Changing a nanobody against an Alteromonadales toxin

The target is a toxin from Alteromonadales, possibly a single domain of it: MGKYRLTEEAKEDLRRIYEYEYKELGERSADEYFYSFFDAFNKLADSPLLYQSIDEIRPGYKPCPHRSDVIYYRINQGIVEIMAIIGGQDIDVWL

The starting nanobody, numbered sequentially like the target, is: QVQLQESGGGLVQAGGSLRLSCAGSGRISSLERVAWFRQAPGKEREFVSSIFLFVDIAVYRDSVKGRFTIARDNAANAVYLQMNSLKPEDTAVYYCAARYRFSSSYYWGQGTQVTVSS

A model of the two together, with the target as the first chain:
């Protein structure tokens, strides 16, 4: 089956998301959401073409909705690269 | 189950550095997470930092970001907390805590005292 990797930018997004969730709702909620991303990454690695590209905005990037966030990934030499994880209200700033 | 032993605490001047170490009786590679907590006199125990060992991602409380670094040392079978630019408000007993995946509770160390003088 396929593999994925996290960019440093995606790791920083995960840190930000975890720290926010911990502060607002505590450790249990933060852990649950944090681990749910890794389940999503594994699913993307197994089915990398599940989502359509947004080439008109960011060539080669594919958006995967995940709760209140969107996982942006691309496929590079057969590997799913997790490029960023952006909250819904932050998408306009990122784009 | 894993037993944890902290070391590296002590007395240090404000602005100084200390490195805390958390060593386990078993392989730390089998743990989901290692965390540091601290408790000052008369206060509740508070989260300081955590490392998720399966992805090597570290998280921090706001007041220590940029000053503290948590990392694993596979050769020593330990996790350390590098504490730089220490402030008197960092004075506390520091506890190492660990979890296995799907565990509902931490295994706790005994604690190590960190005292930061003005």
């Amino acid at each position: 089956m396929g593999k994925y990797r996290l960019t440093e930018e995606a790791k920083e997004d995960l840190r930000r998301i975890y720290e926010y969730e911990y502060k607002e709702l505590g450790e249990r909620s933060a852990d649950e959401y944090f681990y749910s991303f890794f389940d999503a990454f594994n699913k993307l690695a197994d089915s990398p073409l599940l989502y359509q590209s947004i080439d008109e905005i960011r060539p080669g990037y594919k958006p995967c909705p995940h709760r209140s966030d969107v996982i942006y990934y691309r496929i590079n030499q057969g590997i799913v690269e997790i490029m960023a994880i952006i909250g819904g209200q932050d998408i306009d700033v990122w784009l | 189950q894993v037993q944890l032993q902290e070391s590296g605490g002590g007395l240090v001047q404000a602005g100084g550095s200390l490195r805390l170490s958390c060593a386990g009786s078993g392989r730390i590679s089998s743990l989901e997470r290692v965390a540091w907590f601290r408790q000052a006199p008369g206060k509740e125990r508070e989260f300081v930092s955590s490392i998720f060992l399966f992805v090597d991602i570290a998280v921090y409380r706001d007041s220590v970001k940029g000053r503290f670094t948590i990392a694993r040392d596979n050769a020593a079978n330990a996790v350390y907390l590098q504490m730089n630019s220490l402030k008197p408000e960092d004075t506390a007993v520091y506890y190492c805590a660990a979890r296995y995946r799907f565990s509902s509770s931490y295994y706790w160390g005994q604690g190590t005292q960190v005292t930061v003088s003005s």

All structures and binding effects here come from computation, and none has been measured.

The first candidate changes leucine 31 to phenylalanine and arginine 99 to lysine, and is predicted to strengthen binding. In the nanobody's CDR3 loop, Lys99 keeps the salt bridges that arginine made with the target's Glu27 and Asp31, while position 31 in CDR1 has no lasting contact before or after. Nearby, the binder's Arg101 gains a salt bridge to the target's Asp39, and its Arg33 moves a hydrogen bond from Tyr18 to Tyr35. The benefit may come from this rearrangement, though neither change can be credited alone. This candidate becomes the parent sequence.

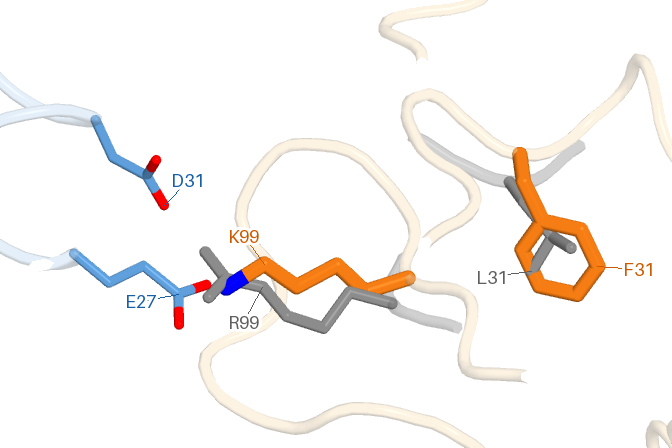
Arginine 99 to lysine and leucine 31 to phenylalanine, with old side chains in gray, new ones in orange, and the target's Glu27 and Asp31 in blue. These views use one predicted model apiece and draw its polar contacts as dashes; the text counts only contacts that most of the models share.

Changing arginine 33 to glutamine, phenylalanine 52 to tyrosine and valine 55 to tryptophan is predicted to be strongly deleterious. Arg33 had paired with the target's Glu27 and Asp31, while in CDR2, Phe52 lay against the target's Tyr18, Phe34 and Tyr35, and Val55 against Phe38. The nanobody now docks differently, with Gln33 at the target's Trp94, Tyr52 at Ile91 and Trp55 at the target's Ile57. Losing a charge while enlarging closely fitted side chains probably spoils the original fit. The parent sequence stays.

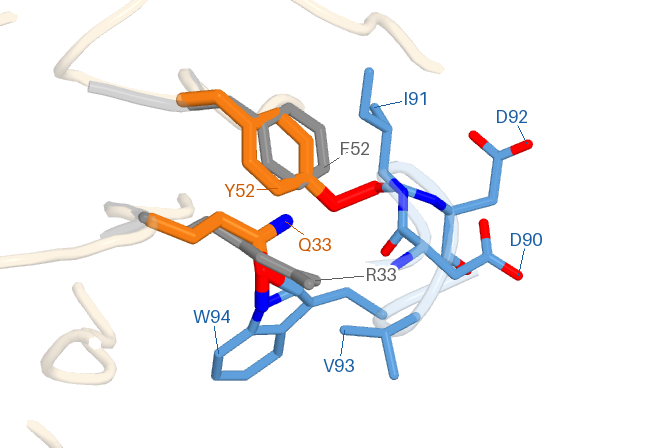
Phenylalanine 52 to tyrosine and arginine 33 to glutamine near target residues Asp90 to Trp94, with the old binder superimposed on the new pose.

The next candidate changes phenylalanine 54 to methionine, valine 59 to methionine and arginine 101 to leucine, and is expected to hurt. Phe54 in CDR2 rested on the target's Phe34, Tyr35 and Phe38, but methionine holds only Phe38. Met59 trades the target's Arg15 for Tyr22, and Leu101 gives up the Asp39 salt bridge to lean on Tyr35. The binder's Asp62 also ends up near the like-charged Glu19 of the target. Thinner aromatic packing and poorer charge pairing could both contribute, and the candidate is dropped.

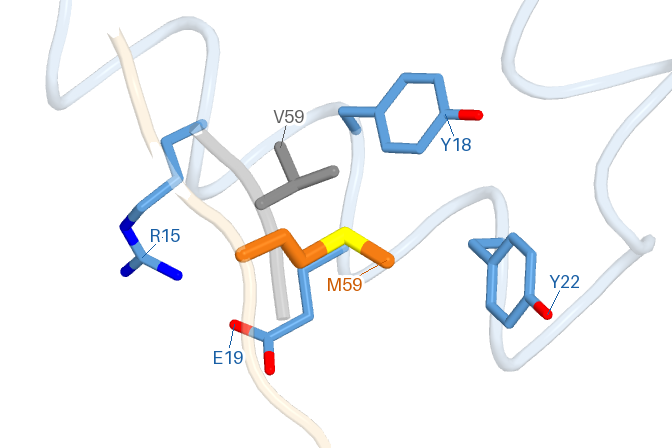
Valine 59 to methionine, beside the target's Arg15, Tyr18, Glu19 and Tyr22.

Arginine 33 to lysine, together with phenylalanine 102 to glycine, is predicted to stabilize the complex. Lys33 preserves the salt bridges to the target's Glu27 and Asp31, and donates a hydrogen bond to Tyr18 in place of Tyr35. Position 102 in CDR3 has no persistent contact as either residue. Lysine's compact charged tip may suit this acidic patch, or glycine may let the loop relax, but the contacts do not settle it. Both changes enter the parent sequence.

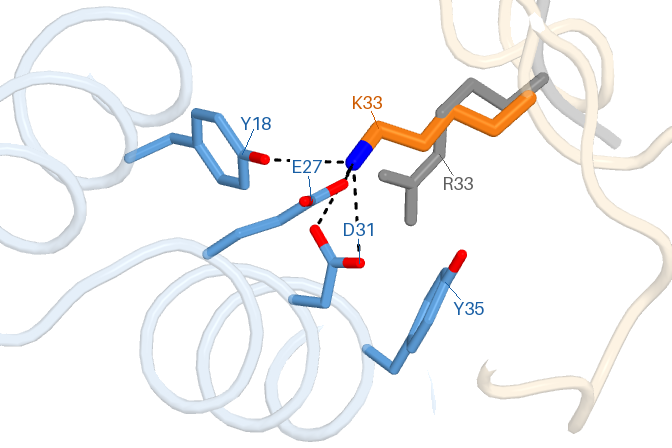
Arginine 33 to lysine, among the target's Tyr18, Glu27, Asp31 and Tyr35.

Changing serine 104 to aspartate and serine 105 to tyrosine, both in CDR3, is predicted to be neutral. Ser104 only grazed the target's Arg28, and aspartate makes a salt bridge with it, while position 105 stays out of regular contact. An exposed salt bridge often gains little, because both charges already interact well with water, and that may apply here. Neither change is kept.

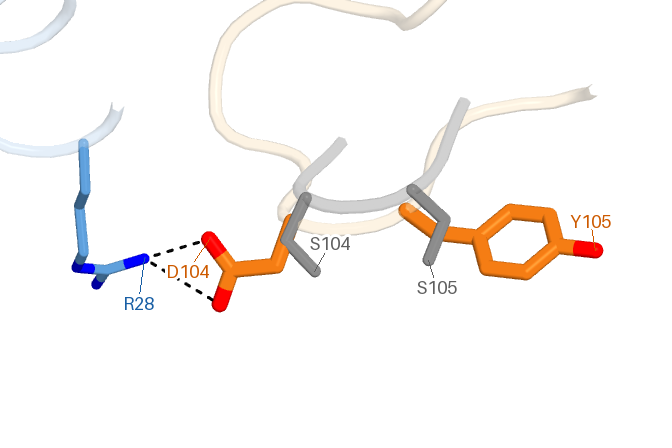
Serine 104 to aspartate and serine 105 to tyrosine, with the target's Arg28.

With alanine 58 to tryptophan and valine 59 to isoleucine, little change in binding is expected. Where alanine hardly reached the target's Arg15, Trp58 lies against it and forms a backbone hydrogen bond. Ile59 keeps the target's Arg15 and Tyr18 but loses Glu19. The binder also loses Tyr60's backbone hydrogen bond to Glu19 and Lys99's salt bridge to Glu27. Gains and losses appear to cancel, and the parent sequence is retained.

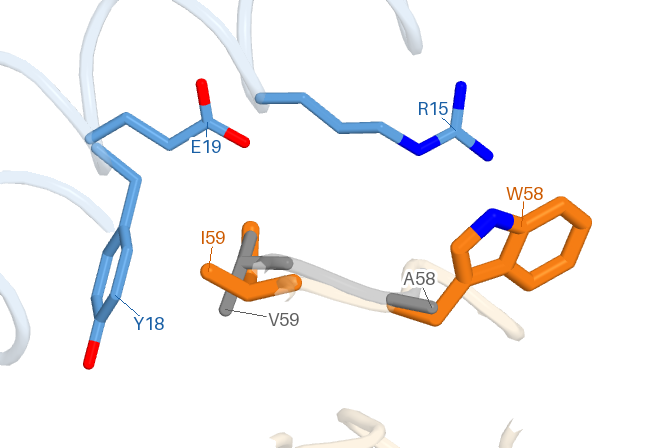
Valine 59 to isoleucine and alanine 58 to tryptophan, next to the target's Arg15, Tyr18 and Glu19.

Isoleucine 57 to glycine and valine 59 to leucine, both in CDR2, are predicted to destabilize the complex greatly. Ile57 sat against the target's Lys11 and Phe34, and glycine has no side chain to fill that space. Leu59 reaches toward Phe34 and leaves Glu19. The nanobody shifts, so that its Phe54 loses the target's Phe34 and Phe38, and its framework Phe47 loses Tyr22. The gap left at 57 plausibly lets the interface slide, although leucine may share the blame. The candidate is discarded.

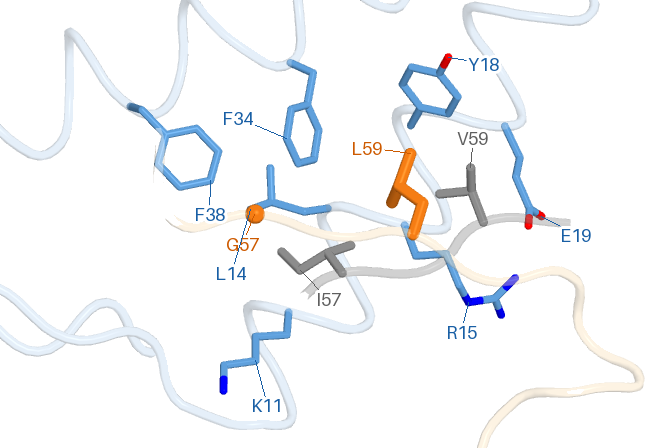
Valine 59 to leucine and isoleucine 57 to glycine, with target residues including Lys11, Arg15, Tyr18 and Phe34.

A candidate carrying phenylalanine 54 to leucine and serine 104 to glutamate is expected to hurt badly. Glu104 forms a salt bridge with the target's Arg28, but Leu54 holds none of phenylalanine's contacts with the target's Phe34, Tyr35 and Phe38. Since a similar bridge appeared in a neutral candidate, the missing ring is the likelier cause. Leucine is hydrophobic, but lacks the broad, flat face that suits an aromatic cluster. The parent sequence is unchanged.

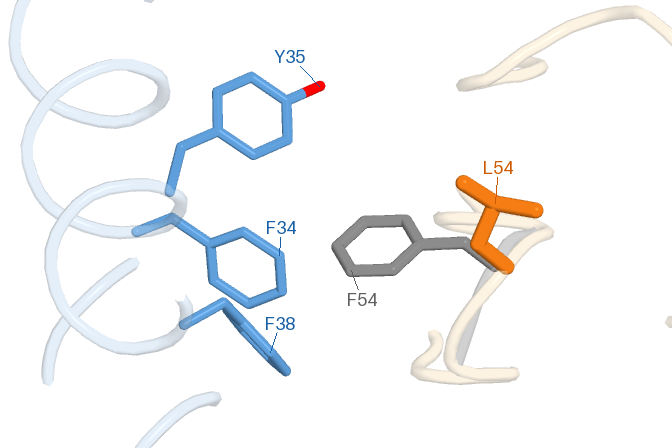
Phenylalanine 54 to leucine, facing the target's Phe34, Tyr35 and Phe38.

In CDR1, changing glutamate 32 to tyrosine and lysine 33 to asparagine is predicted to weaken binding. Tyr32 settles against the target's Tyr35, which glutamate only brushed, but the binder's Phe52 loses its own contact with that ring. Short, uncharged Asn33 gives up the salt bridges to the target's Glu27 and Asp31 and the hydrogen bond to Tyr18. The new packing seems too little to repay those losses, so neither change goes forward.

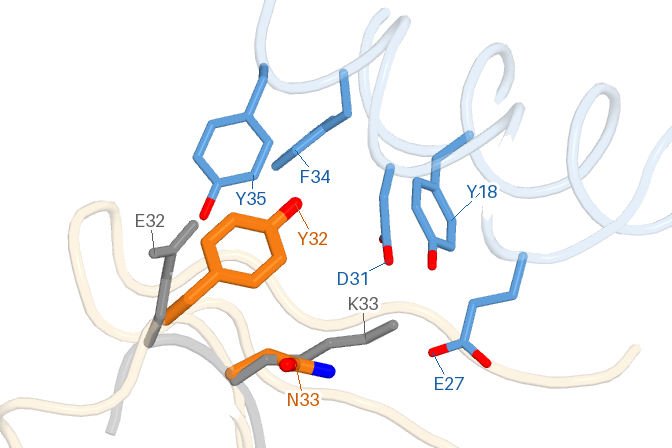
Lysine 33 to asparagine and glutamate 32 to tyrosine, near the target's Tyr18, Glu27, Asp31, Phe34 and Tyr35.

Phenylalanine 54 to methionine returns, now with valine 59 to threonine, and the pair is predicted to be highly deleterious. Met54 keeps only a faint contact with the target's Phe38. Thr59, similar to valine in shape but polar, retains the target's Tyr18 and Glu19 and loses Arg15. The result again suggests that position 54 needs its ring, though threonine may add to the cost. This pair is set aside.

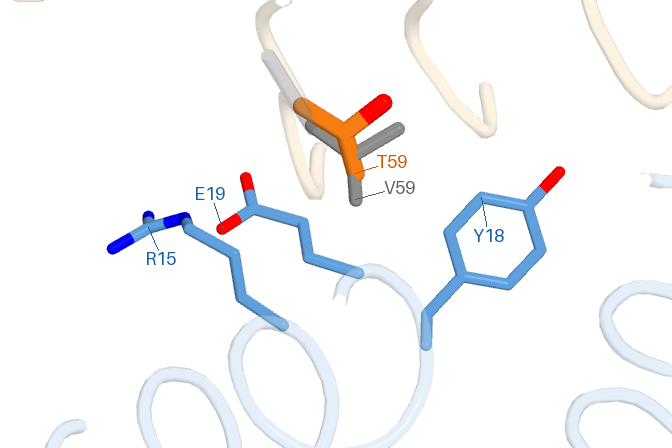
Valine 59 to threonine, beside the target's Arg15, Tyr18 and Glu19.

Changing phenylalanine 52 to glutamine and serine 104 to glutamate is predicted to weaken binding sharply. The model cannot place this nanobody reliably, so there are no new contacts to read. Phe52 had nestled among the target's Tyr18, Phe34 and Tyr35, where a polar amide would probably be a poor substitute for a ring. The parent sequence stands.

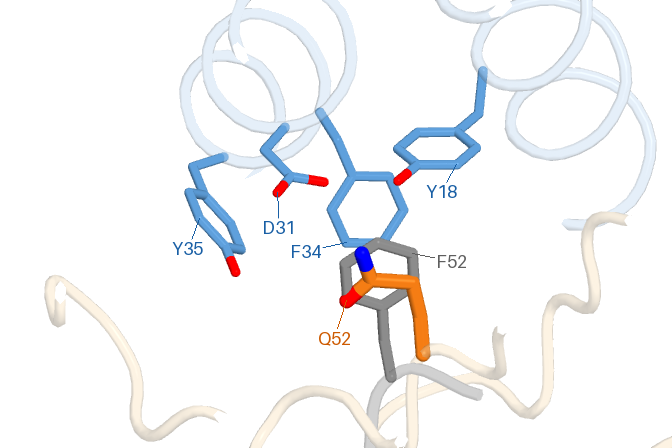
Phenylalanine 52 to glutamine, with the target's Tyr18, Asp31, Phe34 and Tyr35.

Phenylalanine 52 to tyrosine, combined with lysine 99 back to arginine, is predicted to destabilize the complex severely. Tyr52 keeps the target's Tyr18 and Phe34 and hydrogen bonds to Asp31, but loses Tyr35. Arg99 pairs with Asp31 and not Glu27, and the binder's Tyr60 loses its backbone bond to the target's Glu19. Arginine reached both acids in the starting design, so the added hydroxyl may be what disturbs this area. Both changes are rejected.

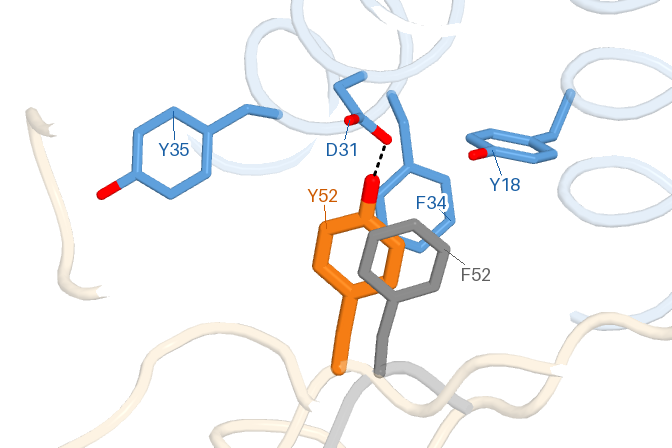
Phenylalanine 52 to tyrosine, among the target's Tyr18, Asp31, Phe34 and Tyr35.

Another candidate pairs phenylalanine 52 to tyrosine with serine 104 to glutamine, and is expected to hurt a great deal. No dependable binding arrangement emerges. Ser104 had only a marginal contact with the target's Arg28 to lose, and tyrosine at 52 has now fared poorly with different partners, which suggests that the site has little tolerance for a hydroxyl. The parent sequence remains.

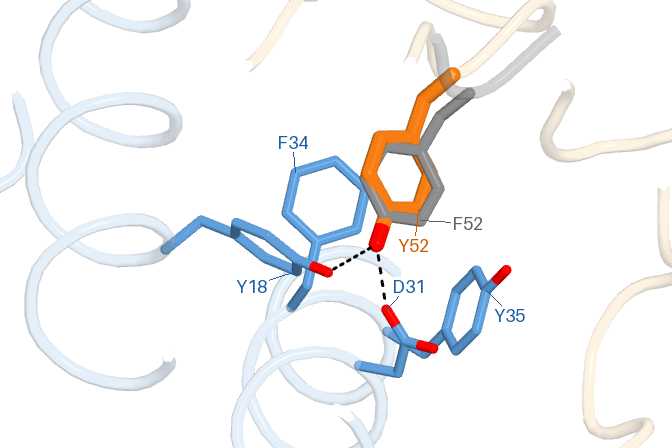
Phenylalanine 52 to tyrosine, shown with the target's Tyr18, Asp31, Phe34 and Tyr35.

For phenylalanine 52 to valine with tyrosine 106 to arginine, the prediction is much weaker binding. The nanobody's position is again uncertain. Valine is probably too small to span the target's Tyr18, Phe34 and Tyr35. The other change removes a CDR3 ring that both lay against and hydrogen bonded to the target's Glu27, so either could be responsible. Neither is carried forward.

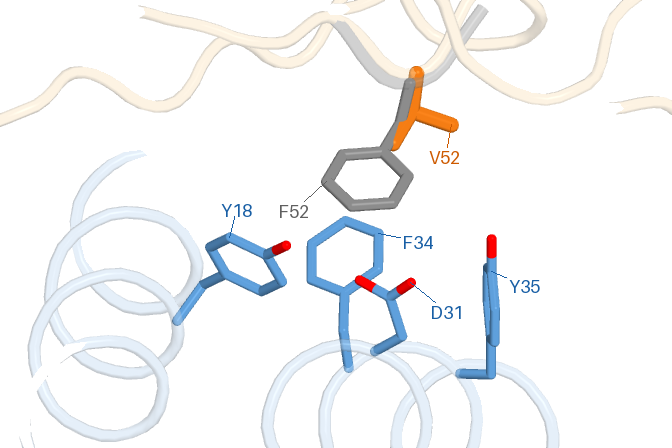
Phenylalanine 52 to valine near the target's Tyr18, Asp31, Phe34 and Tyr35, with the variant overlaid on the parent's pose.

Changing lysine 33 to serine, phenylalanine 54 to tyrosine and isoleucine 57 to threonine is predicted to be very deleterious. The modelled complex is too uncertain to interpret. Serine removes the charge facing the target's Glu27 and Asp31, and the other changes bring hydroxyls into hydrophobic packing around its Phe34. Their separate costs are unknown, and the parent sequence is kept.

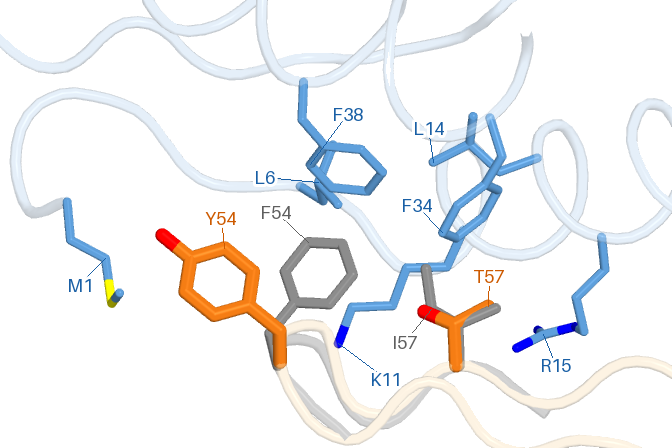
Isoleucine 57 to threonine and phenylalanine 54 to tyrosine near the target's Lys11, Leu14, Phe34 and Phe38, overlaid on the parent's pose.

The combination of glutamate 32 to aspartate, aspartate 56 to glycine and serine 104 to aspartate is expected to help. Asp32 sits more firmly against the target's Tyr35 than glutamate did, and Asp104 forms the salt bridge to Arg28. Meanwhile, the binder's Val59 loses the target's Arg15, and Tyr60 loses its backbone bond to Glu19. Position 56 makes no sustained contact, but glycine might ease the CDR2 turn. Asp104 appeared earlier in a neutral candidate, so its bridge may not explain the gain. All three changes join the parent sequence.

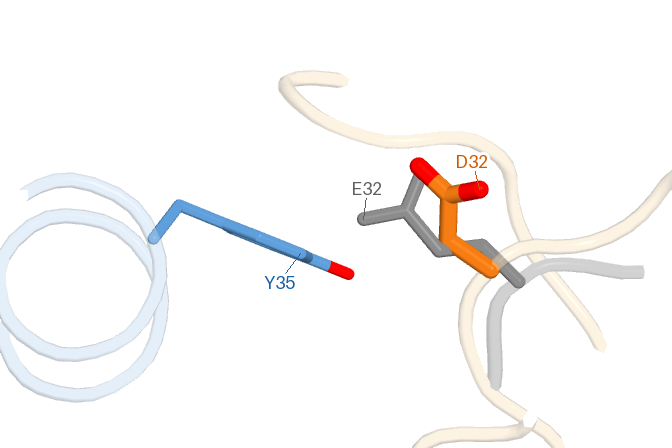
Glutamate 32 to aspartate, beside the target's Tyr35.

Valine 55 to isoleucine, isoleucine 57 to arginine and lysine 99 to asparagine are together predicted to weaken binding greatly. The model finds no trustworthy placement. In the parent sequence, Val55 touches the target's Phe34 and Phe38, and Ile57 fits among Lys11, Leu14, Arg15 and Phe34. Arginine would bring a positive charge into that partly hydrophobic, already positive site, while Asn99 cannot form salt bridges with Glu27 and Asp31. The candidate is not adopted.

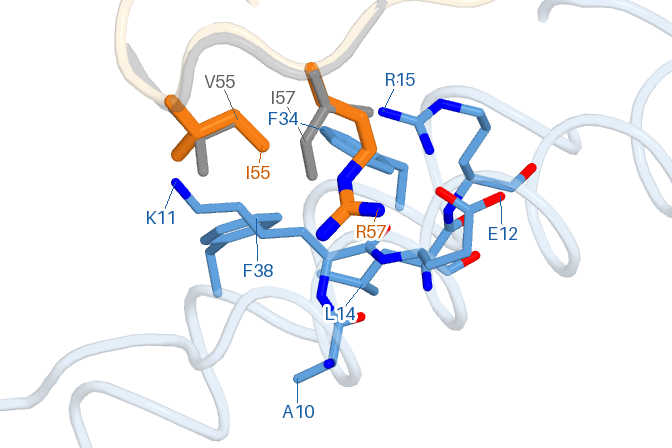
Valine 55 to isoleucine and isoleucine 57 to arginine near the target's Lys11, Leu14, Arg15, Phe34 and Phe38, overlaid on the parent's pose.

The best design overall carries Phe31, Asp32, Lys33, Gly56, Lys99, Gly102 and Asp104. It has a confidently modelled interface and is predicted to bind far better than the starting nanobody.

Its sequence is: QVQLQESGGGLVQAGGSLRLSCAGSGRISSFDKVAWFRQAPGKEREFVSSIFLFVGIAVYRDSVKGRFTIARDNAANAVYLQMNSLKPEDTAVYYCAAKYRGSDSYYWGQGTQVTVSS

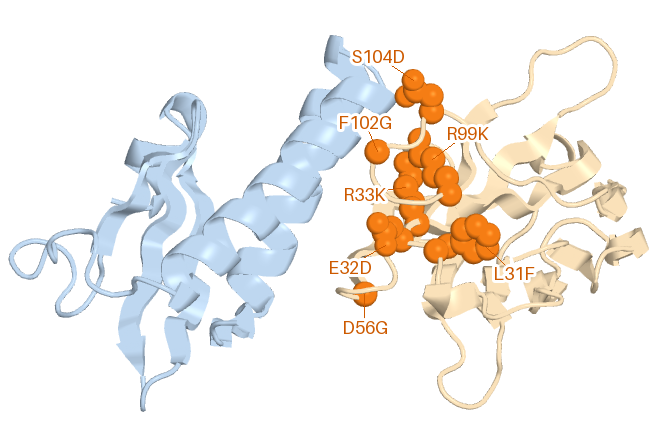
The whole final complex, with the target in pale blue, the binder in pale orange and side chains that differ from the start as orange spheres.

Against this target, the predictions favor a hydrophobic CDR2 laid across the helical face that bears Tyr18, Phe34, Tyr35 and Phe38. That means phenylalanine at binder positions 52 and 54, with aliphatic side chains around them: valine at 55, isoleucine at 57, and valine or perhaps isoleucine at 59. Beside this core, they favor positive charges at 33 and 99, lysine in the best design, facing the target's Glu27 and Asp31.

Around the edge, the favored design pairs the binder's Arg101 with the target's Asp39, Asp104 with Arg28 and Tyr106 with Glu27, and rests Asp32 on Tyr35. Its framework contributes Phe47 against the target's Tyr22, Asp62 to Lys23 and Lys65 to Glu19. Since the changes came in groups, individual contributions remain uncertain. The predictions consistently disfavor candidates that replace either core phenylalanine, even with tyrosine, put a tiny or polar residue at 57, or remove the charge at 33 or 99, and a new contact at the edge never makes up for such a loss.